# Substitutions in a minibinder against a restriction endonuclease fold toxin 5 domain

The binder covered a surface made of two target helices and the loops beside them. The helices offered methionine, isoleucine and tyrosine side chains edged by polar residues, while an acidic loop displayed a phenylalanine and a valine. The target was a restriction endonuclease fold toxin 5 domain-containing protein from Burkholderiales, and the binder was a helical, 75-residue minibinder.

Target sequence: MSEEARAYQARVSGFPPGAEWNYAGVDFDGFRSSECLLLEAKARYDQFFDEFDVPEDWWKGDQPLMAEANRQSLAAQPMPPTQLHWYFMQPVSYSYFSRIFAAMRLPIQTYYYP

Starting binder: DEMRSLLNRLGVERLGEMMREAHAVVREYKRALRNGEDSEEVRAEFIAKMLSVFKKYGISLRSAAILINFYRSLR

Here is the predicted structure of the unmutated complex.
């Protein structure tokens, strides 16, 4: 994990850089107990998208990202009271994943948080 | 939910294969649109190719329609 990604994760979560939260056997970037909130932070992902906002053919990270989102969604049940937020630092990846998560009916609130 | 069940059933490897095949079809279609080739024939070919990809991976017609609609909405 790059230093920038680690810093973004810490900025979003309020955790020390590199710290994670394991819940129900699944790792999350953070947790806020007062909100019953599990969270995930994705820093610089726009570099993996082409001119049509489609993931580049050479980028293999989109399928494990979708699998992670699905695993976290299952581990976060029941919802309510649990919440699951995903924060994206960059706008193209935010737009792509927020919309495909909605199309796949994953219970994830997504945020553009540069 | 049928879409979430699908994600669990496919697994990472099969999901990746499907997404790569789908993205290739989407890219071809978007390139044609950018070149001013937006016709009923081009749209029909896109839909037919996308359905062929999703059928290969056992995707229902209903789920395929949702995914096709998502990919058409990209820039």
């Amino acid at each position: 994990m790059s230093e920038e990604a680690r810093a973004y994760q810490a900025r979003v979560s309020g955790f020390p850089p590199g710290a994670e939260w394991n819940y129900a056997g699944v790792d999350f970037d953070g947790f806020r107990s007062s909100e019953c909130l599990l969270l995930e932070a994705k820093a610089r992902y726009d570099q993996f998208f082409d001119e049509f906002d489609v993931p580049e053919d050479w980028w293999k990270g989109d399928q494990p990202l979708m699998a992670e989102a699905n695993r976290q969604s299952l581990a976060a049940q029941p919802m309510p009271p649990t919440q699951l937020h995903w924060y994206f630092m960059q706008p193209v990846s935010y737009s792509y994943f927020s919309r495909i998560f909605a199309a796949m009916r994953l219970p994830i609130q997504t945020y553009y948080y540069p | 939910d049928e879409m979430r069940s699908l994600l669990n059933r496919l697994g990472v490897e099969r999901l990746g294969e499907m997404m790569r095949e789908a993205h290739a079809v989407v890219r071809e279609y978007k390139r044609a649109l950018r070149n001013g080739e937006d016709s009923e024939e081009v749209r029909a070919e896109f839909i037919a190719k996308m359905l062929s990809v999703f059928k290969k991976y056992g995707i229902s017609l209903r789920s395929a329609a949702i995914l096709i609609n998502f990919y058409r909405s990209l820039r």

All structures and binding effects here were model predictions, and experiments might show something different.

At the start, the binder's first helix lay near the target's Asn70, Met104 and Leu106. Its second helix ran from the target's Gln63 to Phe52, and its fourth faced the target's Tyr96, Arg99, Ile100 and Ala103. Each trial placed substitutions in the binder and was compared with the best design so far.

## Trial 1: R27E and F70M

R27E with F70M greatly reduced predicted binding, and the binder could not be placed reliably. Its Arg27 had formed a salt bridge with the target's Asp50 and a hydrogen bond to the Pro55 backbone, so glutamate would probably be repelled by this acidic loop. Methionine also removed the ring of binder Phe70 from the target's Tyr96, Arg99 and Ile100.

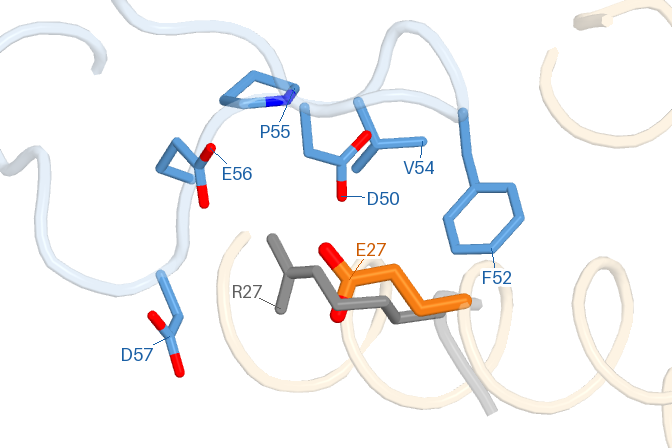
R27E near target Asp50, Phe52 and Pro55, with the old side chain gray, the new one orange and target residues blue. These views use one predicted model apiece and draw its polar contacts as dashes; some don't hold up in repeat predictions, and the text doesn't count them.

## Trial 2: R4E, I66F and L74V

Predicted binding was sharply reduced by R4E, I66F and L74V. In the first helix, Glu4 exchanged the target's Leu106 and Pro107 for the target's Leu74. Binder Phe66 still met the target's Ala103. At the binder's tail, the shorter Val74 left the target's Tyr96 for Asp53 and Val54, possibly giving up useful nonpolar packing.

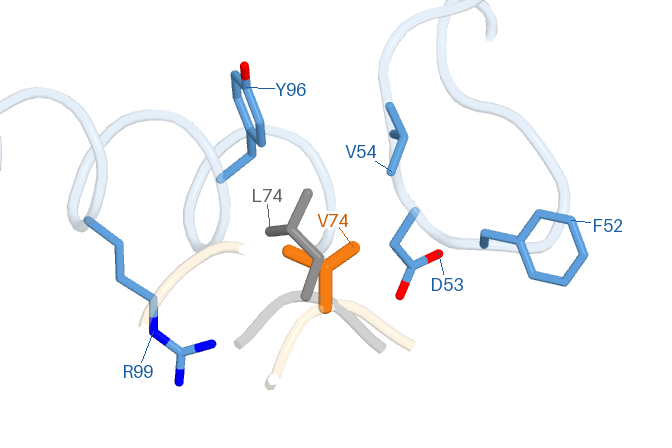
L74V with target Asp53, Val54 and Tyr96.

## Trial 3: M3Q and K30L

M3Q and K30L together reduced predicted binding. Binder Met3 had rested against the target's Met104, a contact the polar glutamine did not maintain. Leu30, like the lysine before it, lay against the target's Phe52. That made position 3 the likelier cause, although binder Leu74 also lost the target's Tyr96.

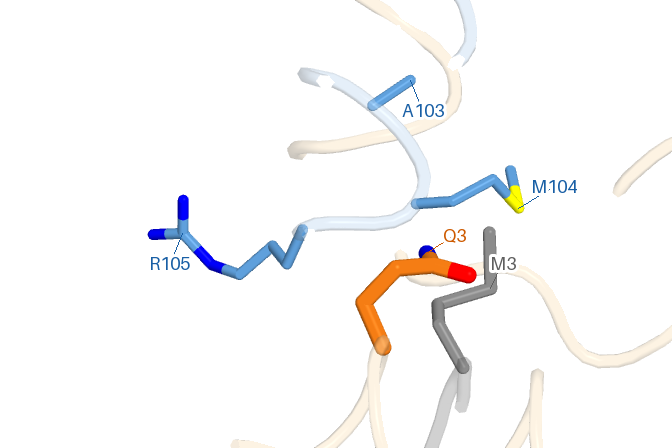
M3Q beside target Ala103, Met104 and Arg105.

## Trial 4: L15Q, L74M and R75Y

With L15Q, L74M and R75Y, predicted binding was heavily reduced and no dependable complex emerged. Binder Leu15 had touched the target's Gln63, Leu74 its Tyr96, and Arg75 had paired with its Asp53. Tyrosine could not supply that charge, and glutamine may have disturbed the binder's own packing.

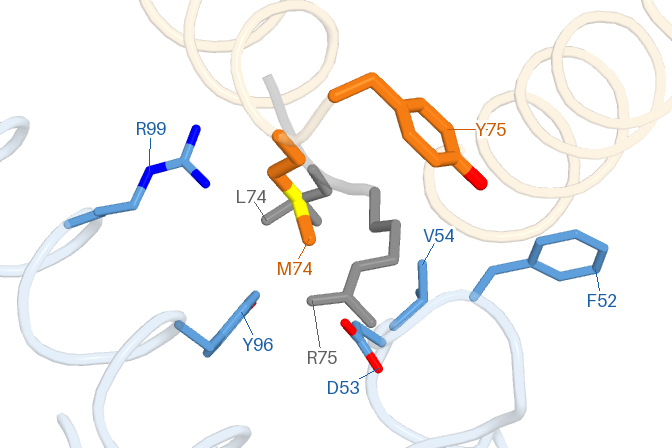
L74M and R75Y near target Asp53, Val54 and Tyr96.

## Trial 5: R20Y, I66V and L67V

The combination of R20Y, I66V and L67V reduced predicted binding. Binder Tyr20 removed a positive charge near the target's Lys60 and leaned on Asp57, an apparently helpful exchange. In the fourth helix, Val66 kept the target's Ala103, but Val67 no longer reached Met104. The shorter side chains may have loosened the fit.

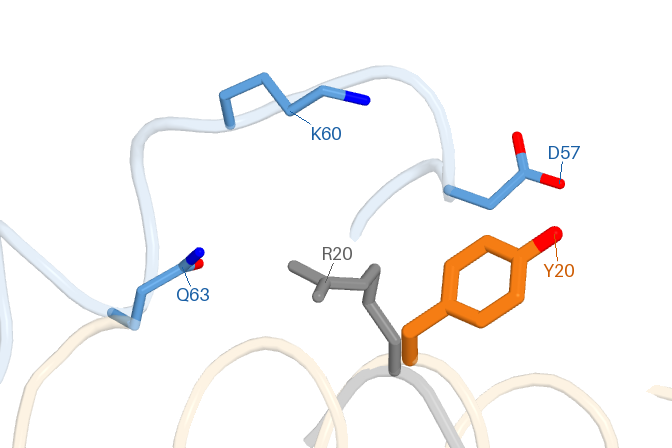
R20Y with target Asp57, Lys60 and Gln63.

## Trial 6: L7M and A65K

L7M and A65K left predicted binding essentially unchanged. The flexible binder Met7 kept the target's Asn70 and Met104 while trading Leu106 for Met66, perhaps an even exchange of nonpolar surface. Position 65 stayed off the interface. The starting design remained the best so far.

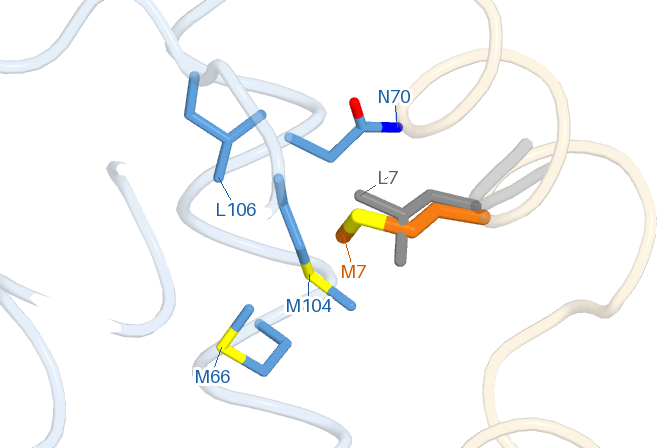
L7M among target Met66, Asn70, Met104 and Leu106.

## Trial 7: R4E, V12L and F70I

Predicted binding was reduced when R4E, V12L and F70I were combined. Binder Glu4 gave up the target's Leu106 and Pro107, while Leu12 added Pro64 to its Gln63 contact. Binder Ile70 retained the target's Arg99 and Ile100 but missed Tyr96, suggesting that a branched side chain covered this patch less well than a ring.

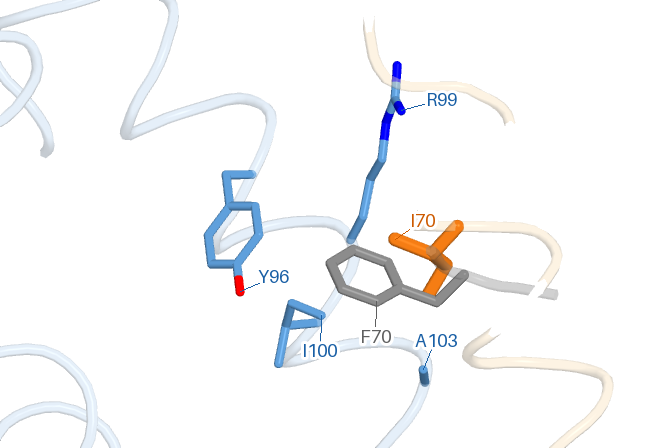
F70I facing target Tyr96, Arg99 and Ile100.

## Trial 8: V26F, R34Y and F70H

V26F, R34Y and F70H brought a large reduction in predicted binding, even though binder Phe26 and Tyr34 both lay against the target's Phe52. Binder His70 touched the target's Arg99 and Ala103 but lost Tyr96 and Ile100. Its smaller, more polar ring may have suited those hydrophobic neighbours poorly.

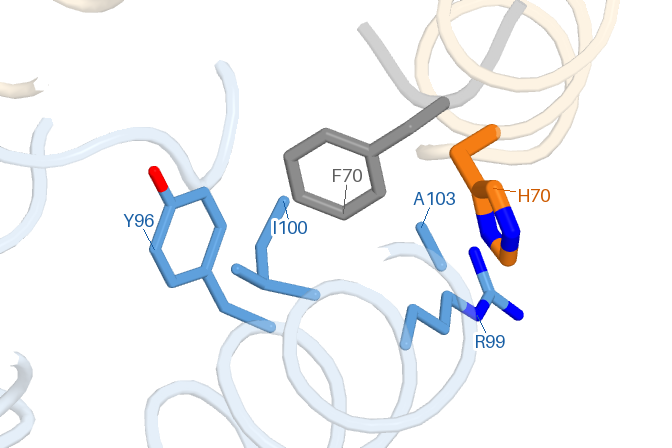
F70H with target Tyr96, Arg99, Ile100 and Ala103.

## Trial 9: L67I, S73G and R75Y

After L67I, S73G and R75Y, predicted binding was much reduced. Binder Ile67 fell away from the target's Met104. Gly73 still hydrogen-bonded to the target's Arg99 through its backbone, though glycine can weaken a helix. Binder Tyr75 lost the salt bridge to the target's Asp53 and only grazed Phe52 and Val54.

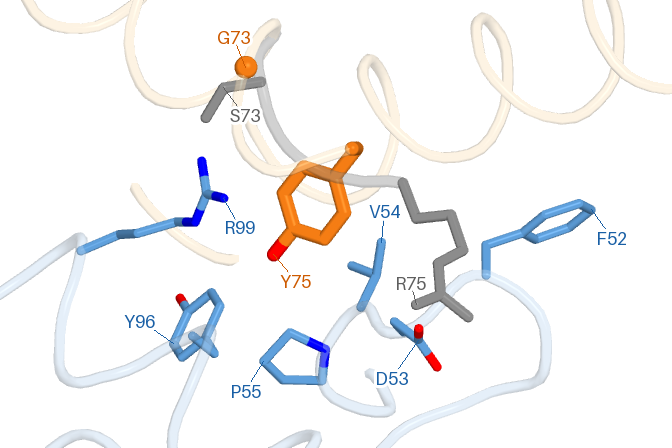
R75Y and S73G near target Phe52, Asp53, Val54 and Arg99.

## Trial 10: D1Y, R20H and L74Y

D1Y, R20H and L74Y reduced predicted binding substantially. Binder Tyr1 remained marginal to the interface, and His20 met the target's Lys60 and hydrogen-bonded to Asp62. Binder Tyr74 spread over the target's Asp53, Ser95, Tyr96 and Arg99, hydrogen-bonding to the Asp53 and Val92 backbones. These richer contacts did not explain the result.

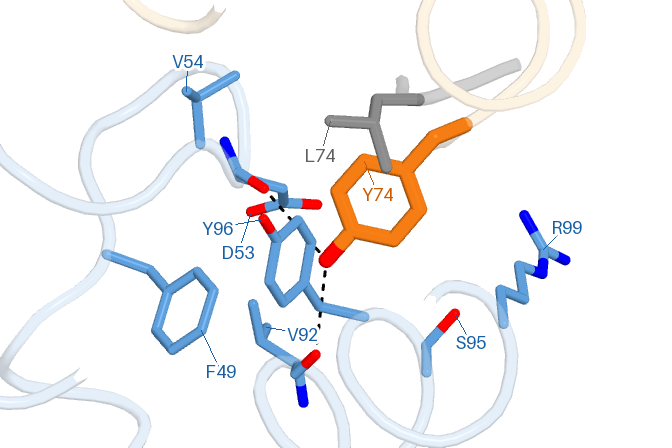
L74Y among target Asp53, Val92, Ser95, Tyr96 and Arg99.

## Trial 11: R20S, I66V and L74F

A steep reduction in predicted binding followed R20S, I66V and L74F. The smaller binder Ser20 and Val66 only skimmed the target's Lys60 and Ala103, respectively, and Leu7 lost the target's Met104. Binder Phe74 reached the target's Val54, Tyr96 and Arg99, so broader contact at the tail again came without an overall gain.

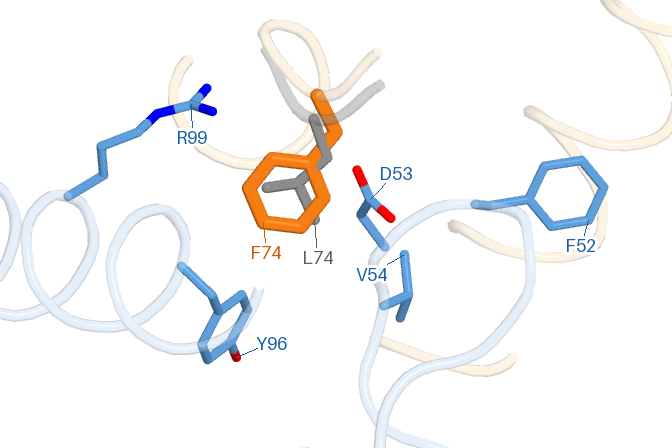
L74F against target Val54, Tyr96 and Arg99.

## Trial 12: L7R, R34M and F70K

L7R, R34M and F70K severely reduced predicted binding, leaving the binder's position uncertain. Binder Leu7 had sat against the target's Met104 and Leu106, and Phe70 against its Tyr96 and Ile100. Burying charges at either site would probably be costly. The change at binder position 34 also removed an arginine from the target's Phe52.

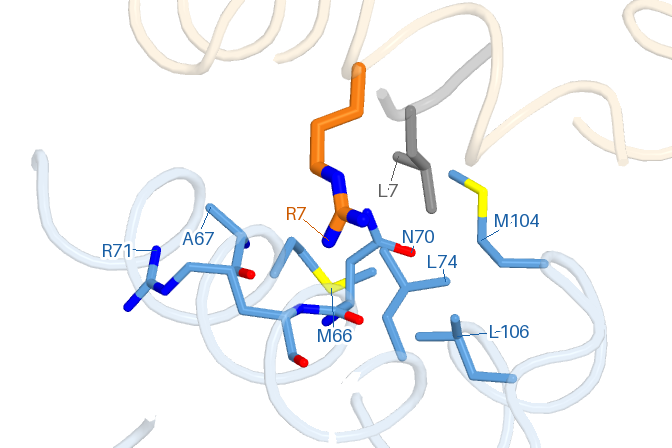
L7R near target Asn70, Met104 and Leu106, with the variant laid onto the earlier design's pose.

## Trial 13: M19Y, R20W and L74T

Predicted binding was strongly reduced with M19Y, R20W and L74T, and no trustworthy arrangement was found. Binder Met19 had fitted against the target's Asp62 and Met66, where adjacent bulky rings may have crowded the second helix. Binder Thr74 was also shorter and more polar than the leucine that had met the target's Tyr96.

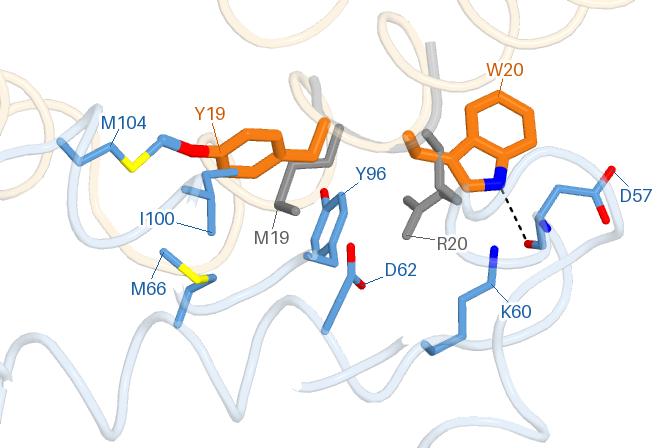
M19Y and R20W near target Lys60, Asp62 and Met66.

## Trial 14: D1S and L74M

D1S and L74M also reduced predicted binding by a wide margin. Binder Ser1 touched the target's Arg105 but lacked aspartate's complementary charge. Binder Met74 kept the target's Tyr96 and added Asp53 and Val54. No packing partner was lost, so the contacts left this large effect unexplained.

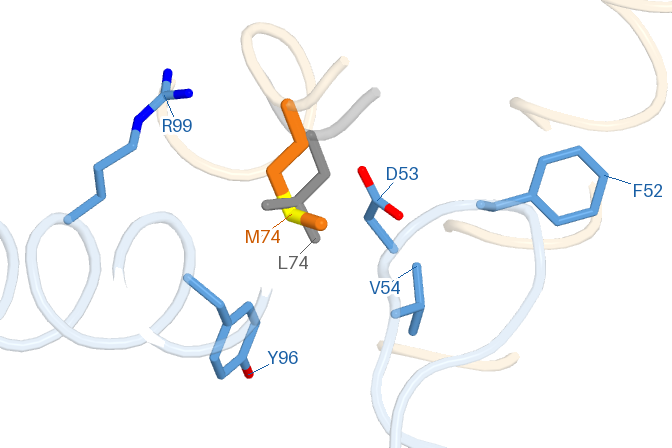
L74M with target Asp53, Val54 and Tyr96.

## Trial 15: L7M and A22G

L7M with A22G improved predicted binding, and both were carried forward in the new best design so far. Binder Met7 now reached the target's Met66 while keeping Asn70, Met104 and Leu106. Binder Met19 moved from the target's Met66 to Ile100, and Val26 settled against Val54, although Ser73 lost its hydrogen bond to Arg99.

Binder Gly22 stayed off the interface but may have let the helices shift. Because L7M with A65K had made no difference, methionine could not be given the credit alone.

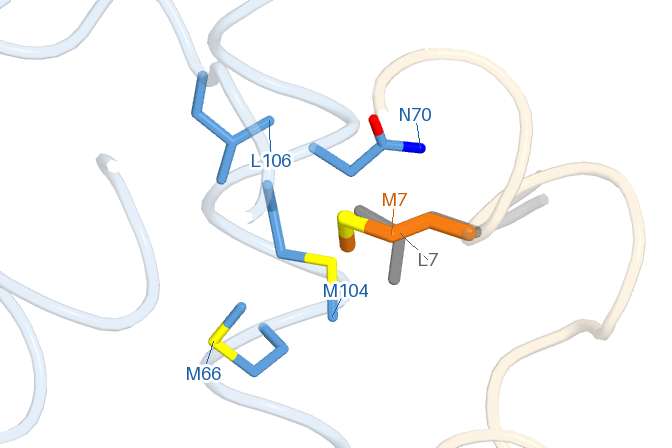
L7M beside target Met66, Asn70, Met104 and Leu106.

## Trial 16: R4H, G16T and E45A

Predicted binding was improved by R4H, G16T and E45A, and all three were kept alongside L7M and A22G. Binder Arg4 had by then only brushed the target's Met104 and Arg105, whereas the largely neutral His4 rested against Arg105. Binder Thr16 supplied a side chain where glycine had none, meeting the target's Gln63 and Met66.

Nearby, binder Val12 gained the target's Met66, Glu13 its Gln63 and Leu15 its Met104. Ala45, in the third helix, did not engage the target. A closer fit of the second helix was a plausible explanation, but no substitution was tested alone.

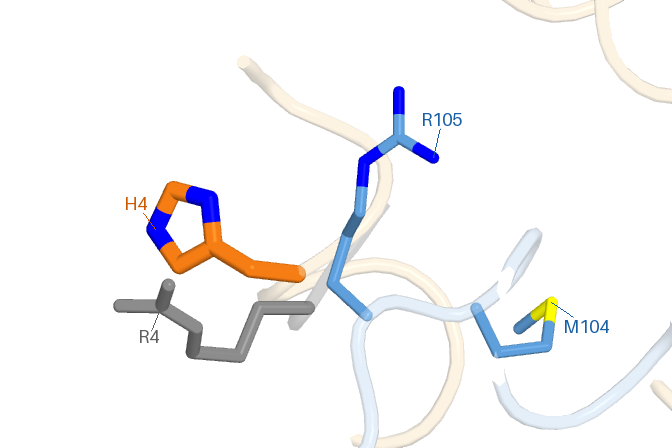
R4H next to target Met104 and Arg105.

## Trial 17: E13L and R75Y

Against this updated design, E13L and R75Y greatly reduced predicted binding. Binder Leu13 largely lost the contact that glutamate had made with the target's Gln63. Arg75 had only skirted the target's acidic loop, and tyrosine did not engage it, so a broken salt bridge could not be blamed. Elsewhere, binder Leu6 lost the target's Met104 and Met19 lost Tyr96, hinting at a wider shift.

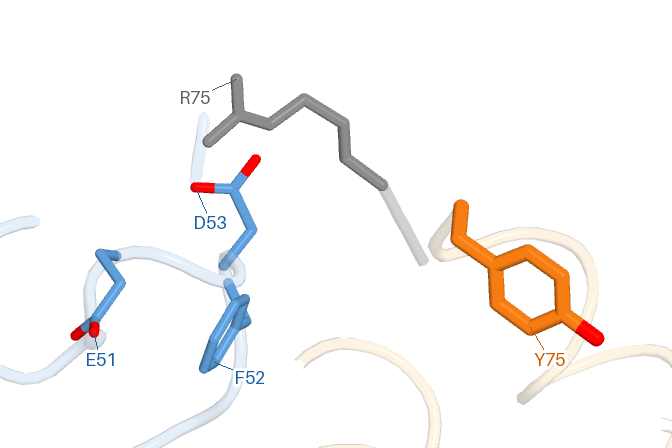
R75Y near target Glu51, Phe52 and Asp53.

## Trial 18: V12H, E13T and R20K

With V12H, E13T and R20K, predicted binding was far reduced. Binder His12 hydrogen-bonded to the target's Gln63 but gave up valine's nonpolar contacts with Met66 and Ala67, and Thr13 lost Gln63. Binder Lys20 stayed near the target's positive Lys60 without the salt bridge arginine had by then formed with Asp62. The first helix also lost contacts, suggesting a disturbance beyond the substituted sites.

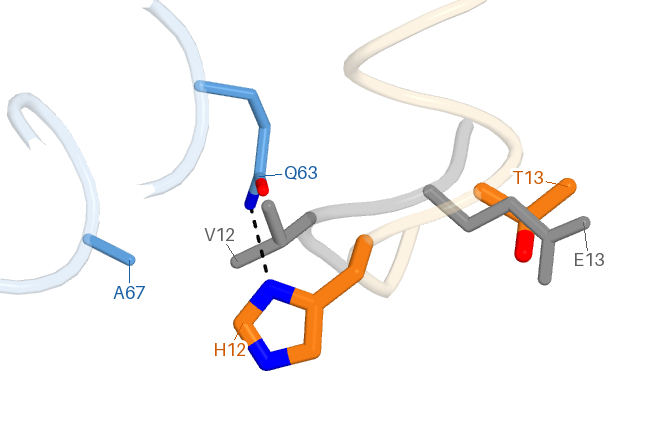
V12H and E13T near target Gln63 and Ala67, with the old binder laid onto the new pose.

## Trial 19: K30R, R34Q and I66L

K30R, R34Q and I66L caused a major reduction in predicted binding. Binder Arg30 and Gln34 both stayed on the target's Phe52, but neutral glutamine lost the salt bridge that Arg34 had been making with Glu51. Binder Leu66 also failed to hold isoleucine's contact with the target's Ala103. Either loss could have contributed.

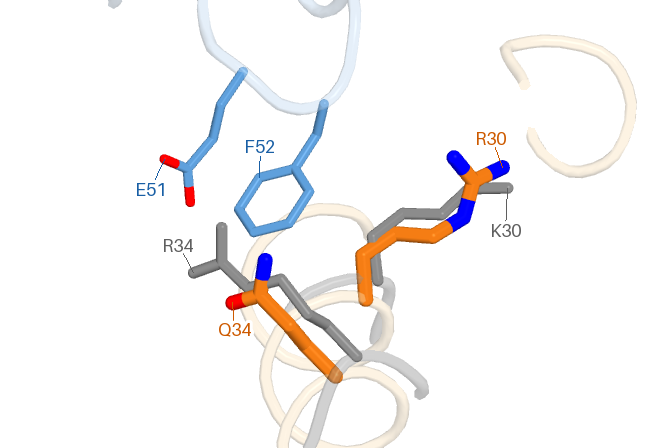
R34Q and K30R beside target Glu51 and Phe52.

## The final design

The best design overall came from trial 16 and carried R4H, L7M, G16T, A22G and E45A. Its predicted binding was greatly improved over the start, and its interface was modelled with confidence.

Final binder: DEMHSLMNRLGVERLTEMMREGHAVVREYKRALRNGEDSEEVRAAFIAKMLSVFKKYGISLRSAAILINFYRSLR

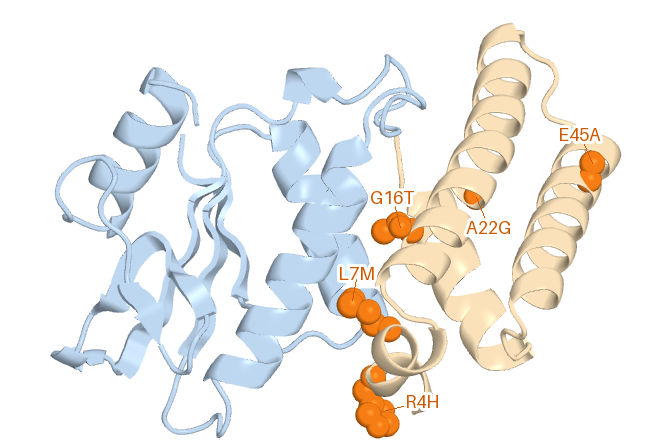
The final complex, with the target pale blue, the binder pale orange and side chains that differ from the start as orange spheres.

## What this target wants from a binder

The predictions favored nonpolar side chains over the target's hydrophobic centre. Binder Met3, Leu6, Met7 and Leu15 gathered around the target's Met104, while Val12 and Thr16 covered its Gln63 and Met66. Binder Met19 and the aromatic Phe70 met the target's Tyr96 and Ile100, His23 hydrogen-bonded to Tyr96, and Ile66 fitted against Ala103.

At the target's acidic loop, the predictions favored long, positive side chains. Binder Arg27 paired with the target's Asp50 and Asp57, and Arg34 with Glu51, and both joined Lys30 and Arg31 around the target's Phe52. Binder Arg20 paired with the target's Asp62 despite nearby Lys60. At the other end, binder Asp1 and His4 complemented the target's Arg105.

The changes to avoid, on these predictions, were charged or polar groups at binder positions 3, 7, 12 and 70, and loss of positive charge at 27 or 34. Every variant replacing Arg20, Ile66, Leu67, Phe70, Leu74 or Arg75 had reduced predicted binding, even when it gained contacts. Since substitutions always came in groups, these preferences remained inferences.